# Fitting a nanobody to a strand edge and a helix

An exposed beta strand asks a binder for precisely aligned backbone hydrogen bonds, while a helix beside it asks for side chains that suit its mix of charged and greasy groups. That was the problem posed by this site on a DUF503 domain-containing protein from unclassified Candidatus Omnitrophota. All structures and outcomes here were computed, so the rankings reflect predictions rather than measured affinities.

Target sequence: MFVGCLKADIFIPYSRSLKDKRRVIRRIKHKVRNNFNVSVAEKPSDKWQTCELSFVCVNYAKDFVDKTISSIEKFISLDRDVQLVGIKIDVI

Starting nanobody: QVQLVESGGGSVQPGESLRLSCQASGRDVNIRSFAWYRQAPGKQRELVARIYKDGSAFYGDSAWGRFTISRDNTRNTVYLQMTSLNVEDTAVYYCNGLGPRPGGSIWYKLYWGRGTQVTVSS

Backbone model:
């Protein structure tokens, strides 16, 4: 059994309010949940241009875990509304 | 620690082409994604293009199909091929890359180059 964890530090350059941040982050979480079987969590923060998202998945196939994590990283890295400024990747 | 060094900037006339390069160097260099940004005088820095390690790319509005981002993973280098340049493309071009953090092999952070000047003038 393998557990994959991705922690993503995200900058939201066009956000001007917590409302803007919520809209962008909700869209990202929705897309990830629709395309991947992962648990997603957002770190509580009152900063309106930054966000920390964590993703966790489990599978008996390690390459499935690895592919899931890298697909989420790629999706965030190429999104038009955010900039990925840091990540932690761990597979146990 | 990762260092990013841009090259290939210079002065060109409208309609000409220019190719920018950015090489990542340092211990255990493994750049997951690269990007090109630009900043014209008096304007905010804007995204030009991003590329992920598998070659998948995203282009900002300013690229308009005139620019192509590519990368050579064996050399840890990203390129920006710019064609049909016009005076509005005059800016400092910055590369960035998501690379390994000092002291942490599972941690990555964003590194920025110092920039290279591109000037398009008649």

Residues are numbered sequentially along each chain, not by an antibody scheme. At the start, the nanobody's CDR3 loop paired with the target strand at Val85, Ile87 and Ile89, while CDR1 and CDR2 met the helix carrying Glu73, Lys74 and Leu78. In each trial, a script applied swaps to the incumbent, the best design so far. Swapped residues always belong to the binder.

## Phe58Tyr and Ile106Asn

Phe58 in CDR2 rested on target Leu78 and Arg80. Ile106 in CDR3 touched target Lys88 and Asp90 and paired with the Ile89 backbone. The swaps were predicted to come out ahead, and this design became the incumbent.

Tyr58 kept Leu78. Asn106 kept the pairing and added hydrogen bonds to Asp90 and the Ile89 backbone, while binder Arg50 shifted to target Ser77. An amide plausibly suited this polar strand end, though neither swap was tested alone.

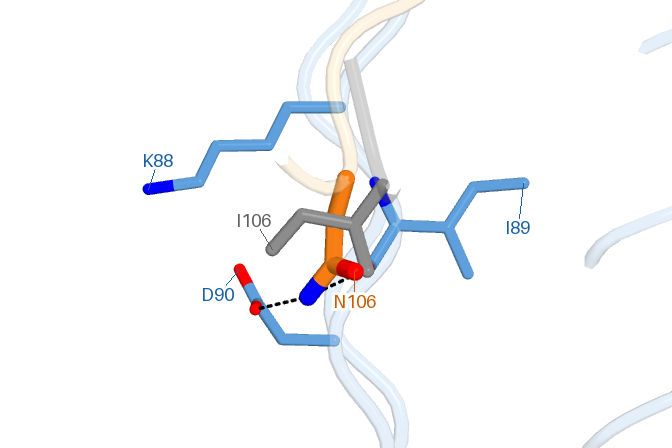
Ile106Asn beside target Lys88, Ile89 and Asp90, with the old side chain gray, the new one orange and target residues blue. Only one of the repeated predictions is pictured each time, with dashes for its possible hydrogen bonds; the text follows the consensus of the predictions, so the two can differ.

## Arg50Gly and Leu98Asp

Arg50 in CDR2 hydrogen-bonded to the backbone of target Ser77, and Leu98 in CDR3 leaned on target Ile87. What the swaps did was sharply reduce predicted binding.

The variant could not be placed reliably on the target. Glycine removed a long side chain and aspartate brought charge to a greasy spot, so either could have been responsible.

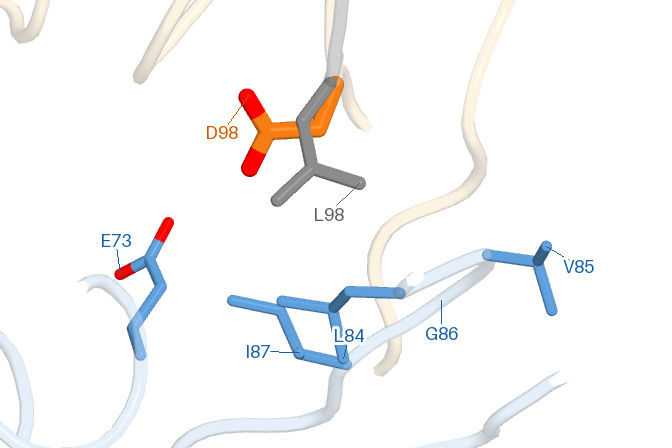
Leu98Asp, laid onto the earlier design's pose, with target Glu73 and Leu84 through Ile87.

## Asp54Ala and Asn106Ser

Asp54 in CDR2 formed a salt bridge with target Lys74, while Asn106 bonded to target Ile89 and Asp90. For this binder, the pair greatly hindered modelled binding.

Ala54 made no lasting contact. Ser106 kept the backbone pairing and Asp90 but lost the extra bond to Ile89. The missing charge, serine's shorter reach, or both probably mattered.

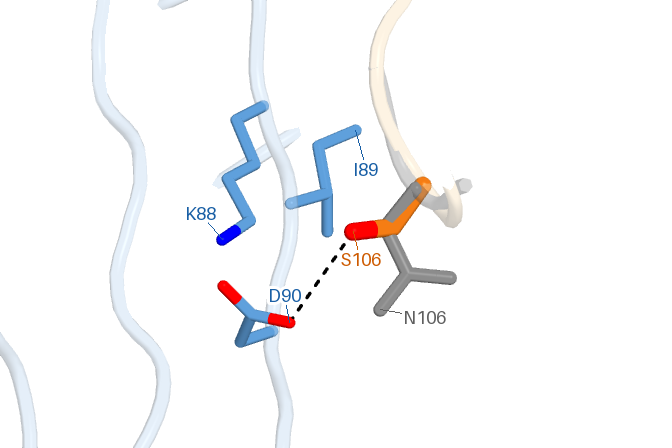
Asn106Ser with target Lys88, Ile89 and Asp90.

## Arg32Gln, Arg50Lys and Leu110Trp

Arg32 in CDR1 bridged to target Glu73 and touched Ile87, and Arg50 held target Ser77. Leu110 in CDR3 touched target Gln83 and paired with Val85. This variant was predicted to bind far more weakly than the incumbent.

Gln32 moved to Ile89, Lys50 only grazed Ser77, and Trp110 traded the Val85 pairing for a bond to the Leu84 backbone. Helix and strand contacts were both disturbed, leaving no single culprit.

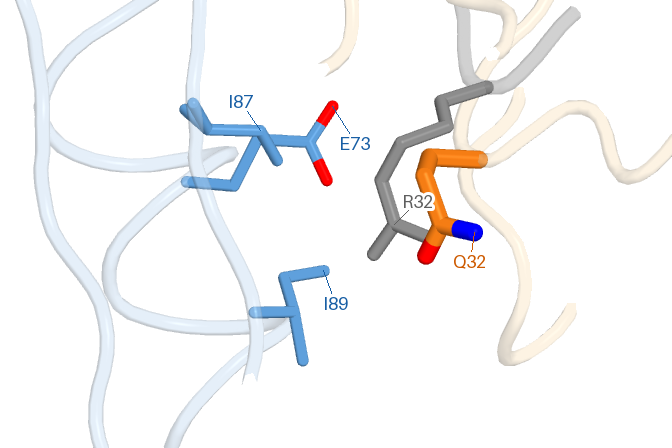
Arg32Gln with target Glu73, Ile87 and Ile89.

## Trp107Asp and Leu110Val

In CDR3, Trp107 lay against target Lys88, and Leu110 against target Gln83 and Val85. Compared with the incumbent, the prediction was worse.

Asp107 still touched Lys88 but formed no salt bridge. Val110 kept the Val85 pairing and lost Gln83. These modest changes did not clearly explain the decline.

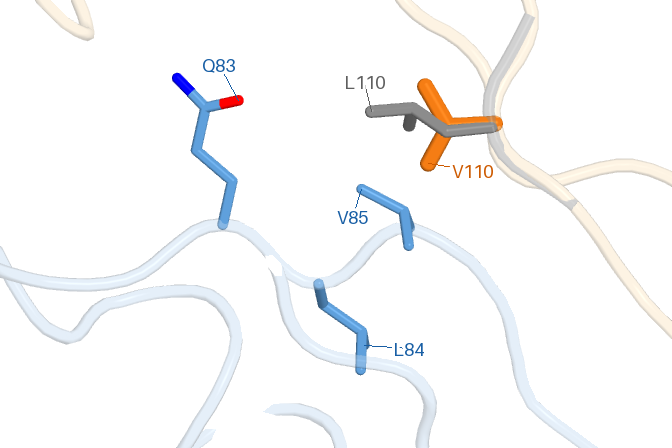
Leu110Val with target Gln83, Leu84 and Val85.

## Tyr52Trp, Ser56Glu and Leu110Ala

In CDR2, Tyr52 touched target Lys74 and hydrogen-bonded to Ser77, while Ser56 bonded to Lys74. Leu110 met target Gln83 and Val85. In this binder, the swaps boosted predicted binding, making a new incumbent.

Trp52 spanned Lys74 and Leu78, Glu56 took over the Lys74 salt bridge from Asp54, and Ala110 kept the Val85 pairing. Binder Leu47 and Arg50 also reached Leu78. Better coverage of that leucine and a well-placed acid may have helped, but the credit was shared.

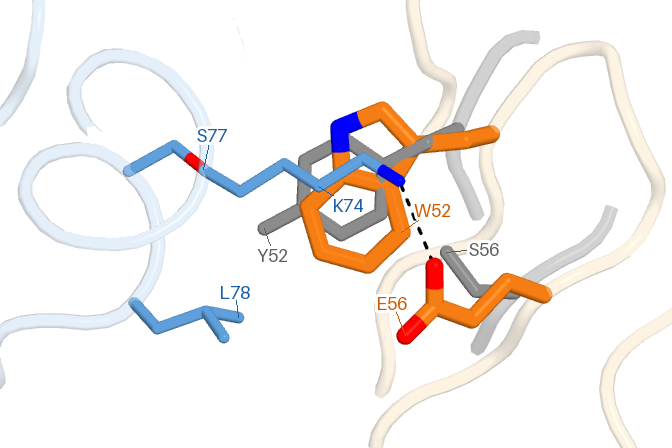
Tyr52Trp and Ser56Glu with target Lys74, Ser77 and Leu78.

## Arg32Pro, Tyr108Lys and Lys109Asn

Arg32 held target Glu73 and Ile87. In CDR3, Tyr108 both paired with and covered Ile87, while Lys109 brushed target Val85 and Gly86. The variant was expected to finish far behind the incumbent.

Pro32 lost steady contact, Lys108 kept only the backbone pairing, and Asn109 remained peripheral. Binder Asn106 also let go of the Ile89 backbone. Uncovering Ile87 and abandoning Glu73 were likely costs.

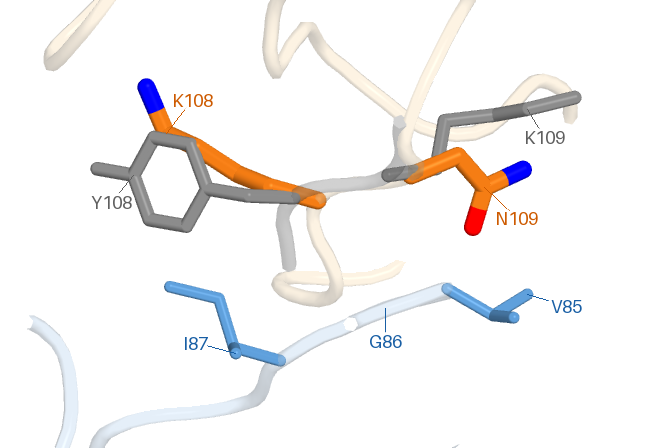
Tyr108Lys and Lys109Asn with target Val85, Gly86 and Ile87.

## Arg101Thr, Trp107Glu and Lys109Tyr

Arg101 in CDR3 had no stable partner, Trp107 touched target Lys7 and Lys88, and Lys109 skimmed the strand. The swaps left predicted binding about as it was.

Glu107 retained Lys88, while Thr101 and Tyr109 stayed marginal. The large ring at 107 was apparently dispensable.

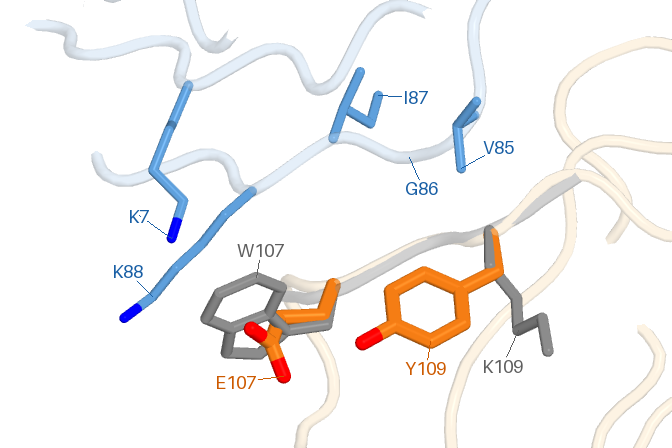
Trp107Glu and Lys109Tyr with target Lys7 and Val85 through Lys88.

## Arg32His and Asn106Ser

Arg32 bridged to target Glu73 and touched Ile87, while Asn106 gripped target Lys88, Ile89 and Asp90. For this binder, the swaps badly hindered computed binding.

His32 still met both partners, but with a hydrogen bond replacing the salt bridge. Ser106 lost its bonds to the strand. Serine here had now featured in two large declines, suggesting that a small polar group was no substitute for the amide.

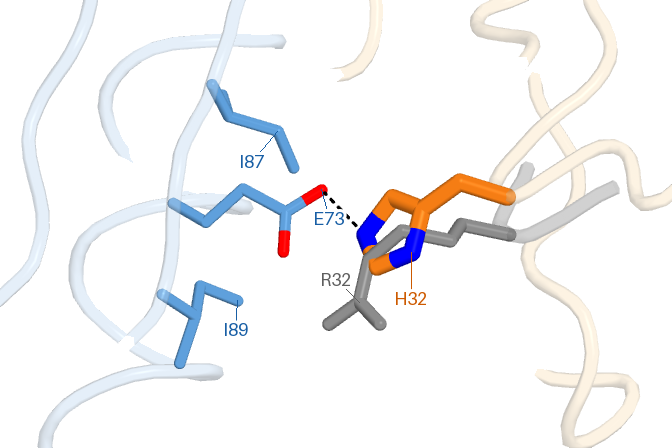
Arg32His with target Glu73, Ile87 and Ile89.

## Tyr58Met and Tyr108Leu

Tyr58 rested on target Leu78, and Tyr108 on target Ile87. The variant was modelled as binding more weakly than the incumbent.

Met58 touched Lys74 and Leu78, and Leu108 kept both the pairing and the contact with Ile87. However, binder Arg50 lost Ser77 and Leu78. Flat rings may have supported this interface better than aliphatic chains did.

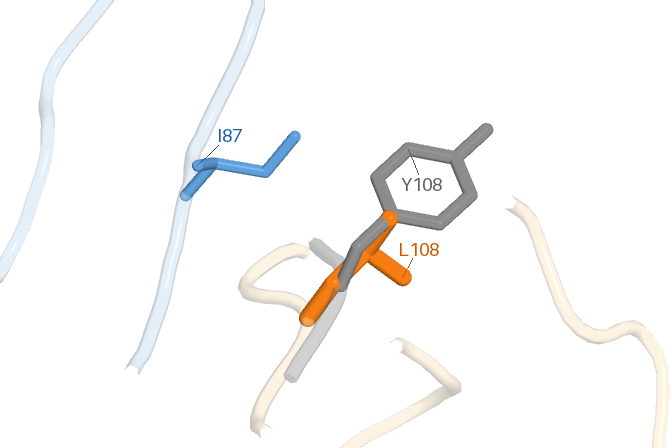
Tyr108Leu with target Ile87.

## Asn30Gly, Ala57Leu and Trp107Glu

Asn30 in CDR1 and Ala57 in CDR2 made no steady contact, while Trp107 touched target Lys7 and Lys88. The prediction was roughly equivalent to the incumbent's.

Gly30 and Leu57 stayed uninvolved, and Glu107 kept Lys88. Binder Arg50 lost its bond to target Ser77, which suggested that this bond was not essential.

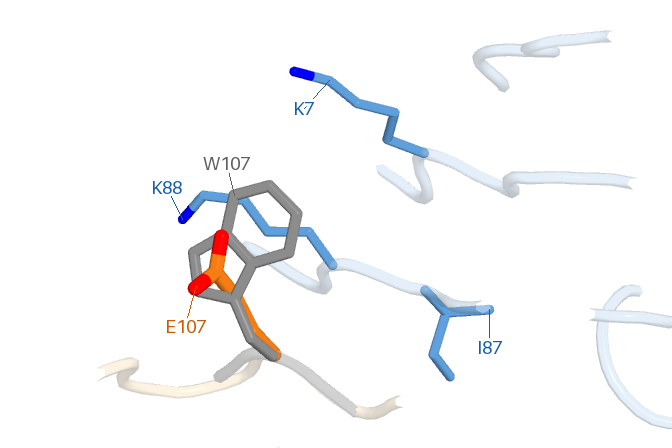
Trp107Glu with target Lys7, Ile87 and Lys88.

## Pro102Glu and Lys109Tyr

Pro102 in CDR3 had no regular partner, and Lys109 only grazed target Val85 and Gly86. In this binder, the swaps scarcely altered predicted binding.

Neither replacement engaged the target any further, probably explaining why such different chemistry was tolerated.

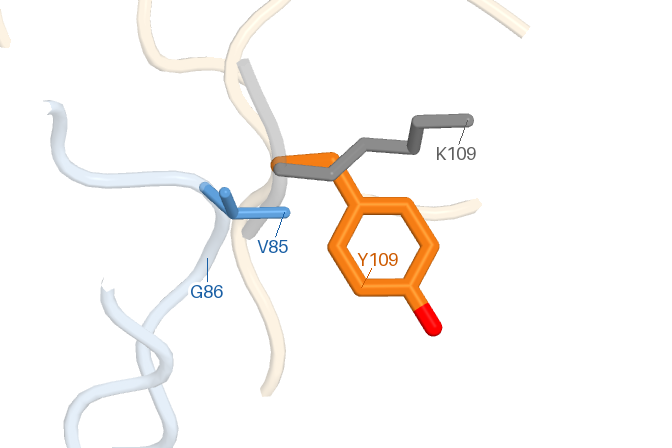
Lys109Tyr with target Val85 and Gly86.

## Lys53Asp and Trp107Glu

Lys53 in CDR2 lacked a steady contact, and Trp107 lay against target Lys7 and Lys88. The variant was expected to come out about level with the incumbent.

Asp53 found no partner, and Glu107 again kept Lys88. Binder Asp54 regained target Lys74 while Asn106 lost its side-chain bonds, changes that may have offset each other.

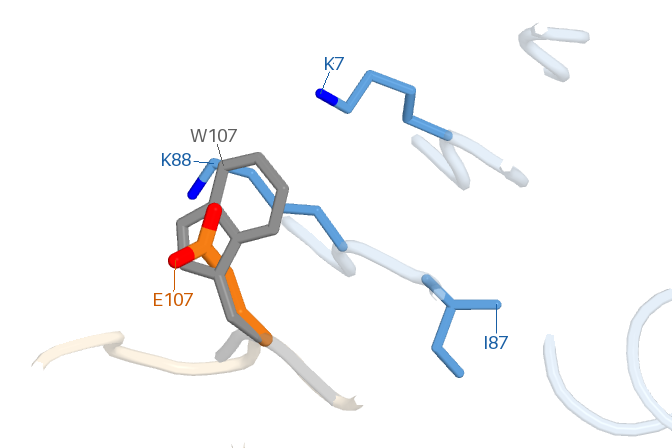
Trp107Glu with target Lys7, Ile87 and Lys88.

## Phe34Trp, Arg101Thr and Lys109Tyr

Phe34 in CDR1 and Arg101 had no lasting target contacts, and Lys109 had only faint ones. Together, the swaps reduced predicted binding.

The replacements gained nothing, and binder Leu47 and Arg50 lost target Leu78. Since the other two swaps had been tolerated earlier, suspicion fell on Trp34, whose bulk may have disturbed the nanobody's own packing.

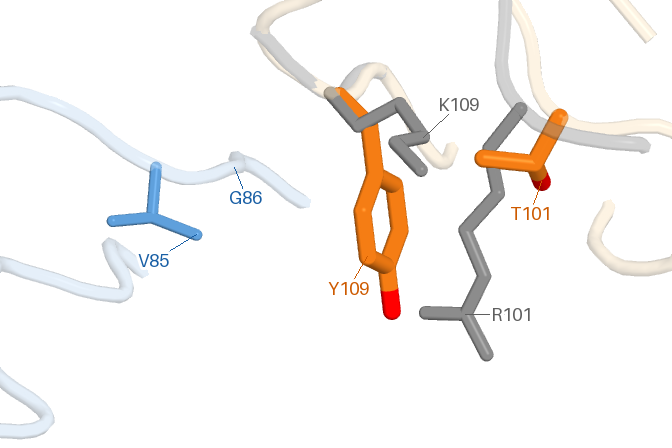
Lys109Tyr and Arg101Thr with target Val85 and Gly86.

## Tyr58Arg, Leu98Gln and Tyr108Ser

Tyr58 covered target Leu78, while Leu98 and Tyr108 covered target Ile87. For this binder, the trio severely hindered modelled binding.

Arg58 still touched Leu78, but Gln98 and Ser108 exchanged their Ile87 packing for hydrogen bonds to the target backbone. Binder Asn106 also lost its pairing with Ile89. The new polar bonds apparently could not repay the lost hydrophobic contact.

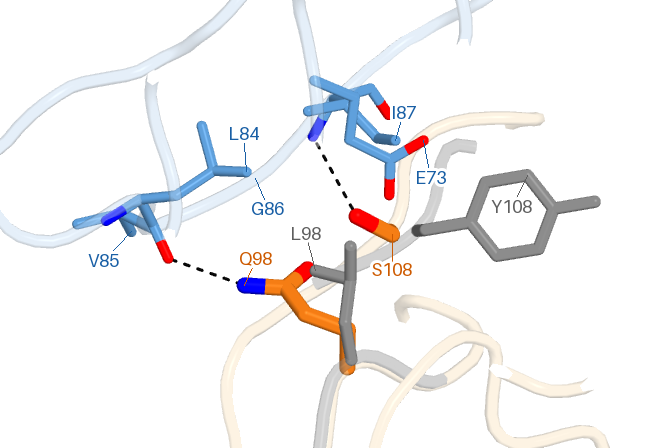
Tyr108Ser and Leu98Gln with target Glu73 and Leu84 through Ile87.

## Ile31Val, Trp52Phe and Trp107Glu

Ile31 in CDR1 had no steady partner, Trp52 spanned target Lys74 and Leu78, and Trp107 touched target Lys7 and Lys88. The variant was predicted to bind about as strongly as the incumbent.

Val31 stayed uninvolved, Phe52 kept only Lys74, and Glu107 kept Lys88. A smaller ring seemed sufficient at 52, so tryptophan's reach to Leu78 was probably not crucial.

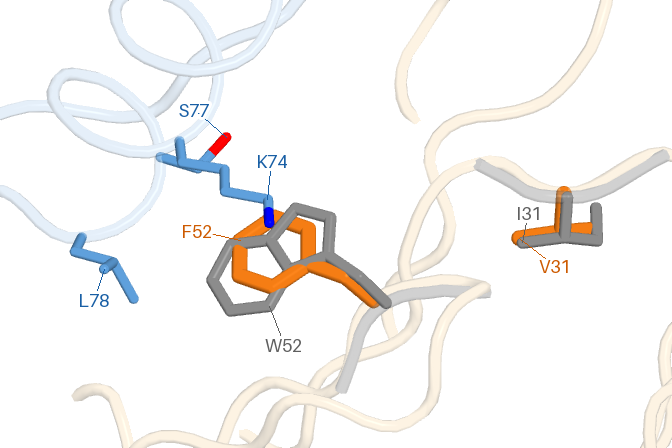
Trp52Phe and Ile31Val with target Lys74, Ser77 and Leu78.

## Arg50Tyr, Asn106Lys and Ala110Ile

Arg50 met target Ser77 and Leu78, Asn106 bonded to target Ile89 and Asp90, and Ala110 paired with target Val85. Against the incumbent, the computed result was worse.

Tyr50 kept the packing without the hydrogen bond, and Ile110 kept Val85. Lys106 retained the backbone pairing and formed a salt bridge with Asp90, but lost the extra Ile89 bond. The new charge pair evidently did not offset the combined costs.

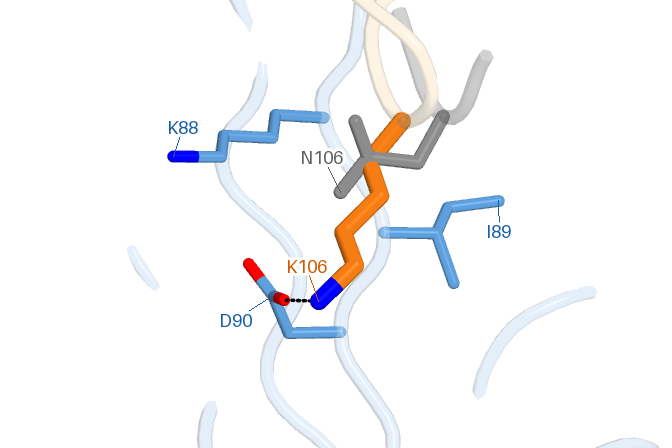
Asn106Lys with target Lys88, Ile89 and Asp90.

## Asn106Leu, Tyr108Val and Ala110Ser

Asn106, Tyr108 and Ala110 paired with target Ile89, Ile87 and Val85, respectively. In this binder, the swaps greatly reduced predicted binding.

Val108 and Ser110 kept their pairings, but Leu106 only touched Lys88, with no bonds to Ile89 or Asp90. Fraying at this end of the strand was a likely cause. The original isoleucine had kept that pairing, so hydrophobicity alone could not explain it.

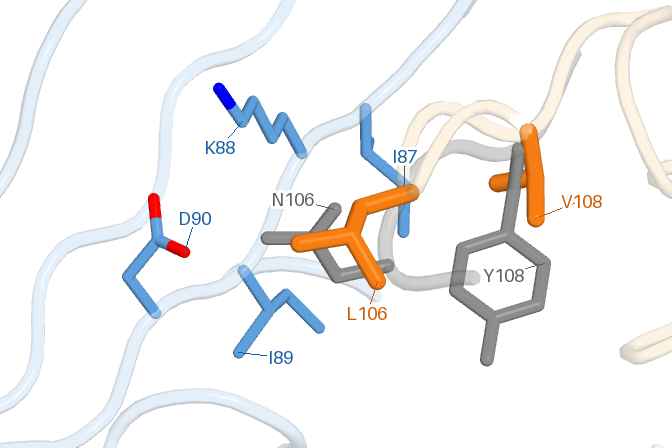
Asn106Leu and Tyr108Val with target Ile87 through Asp90.

## What this target wants

The best design carried Tyr52Trp, Ser56Glu, Phe58Tyr, Ile106Asn and Leu110Ala. It was predicted to bind better than the start, with a confidently modelled interface.

Final nanobody: QVQLVESGGGSVQPGESLRLSCQASGRDVNIRSFAWYRQAPGKQRELVARIWKDGEAYYGDSAWGRFTISRDNTRNTVYLQMTSLNVEDTAVYYCNGLGPRPGGSNWYKAYWGRGTQVTVSS

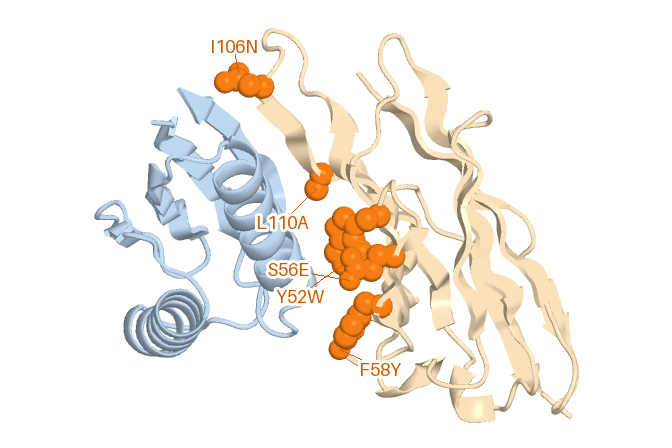
The final complex, with the target pale blue, the binder pale orange and side chains that differ from the start as orange spheres.

Along the strand, the predictions favored unbroken backbone pairing from binder positions 106, 108 and 110 to target Ile89, Ile87 and Val85. Asparagine suited 106, where it also reached target Asp90, and alanine sufficed at 110. Target Ile87 did best under hydrophobic cover from Leu98 and Tyr108.

Along the helix, they favored Arg32 opposite target Glu73, an acid within reach of Lys74, aromatics at 52 and 58, and Arg50 beside Ser77 and Leu78. Binder positions 30, 31, 53, 57, 101, 102 and 109 tolerated the swaps tried, and 107 accepted glutamate.

The predictions argued against replacing Arg32, Arg50 or Asn106, putting polar side chains over target Ile87, and enlarging Phe34. Because every swap was tested in company, these preferences remain inferences.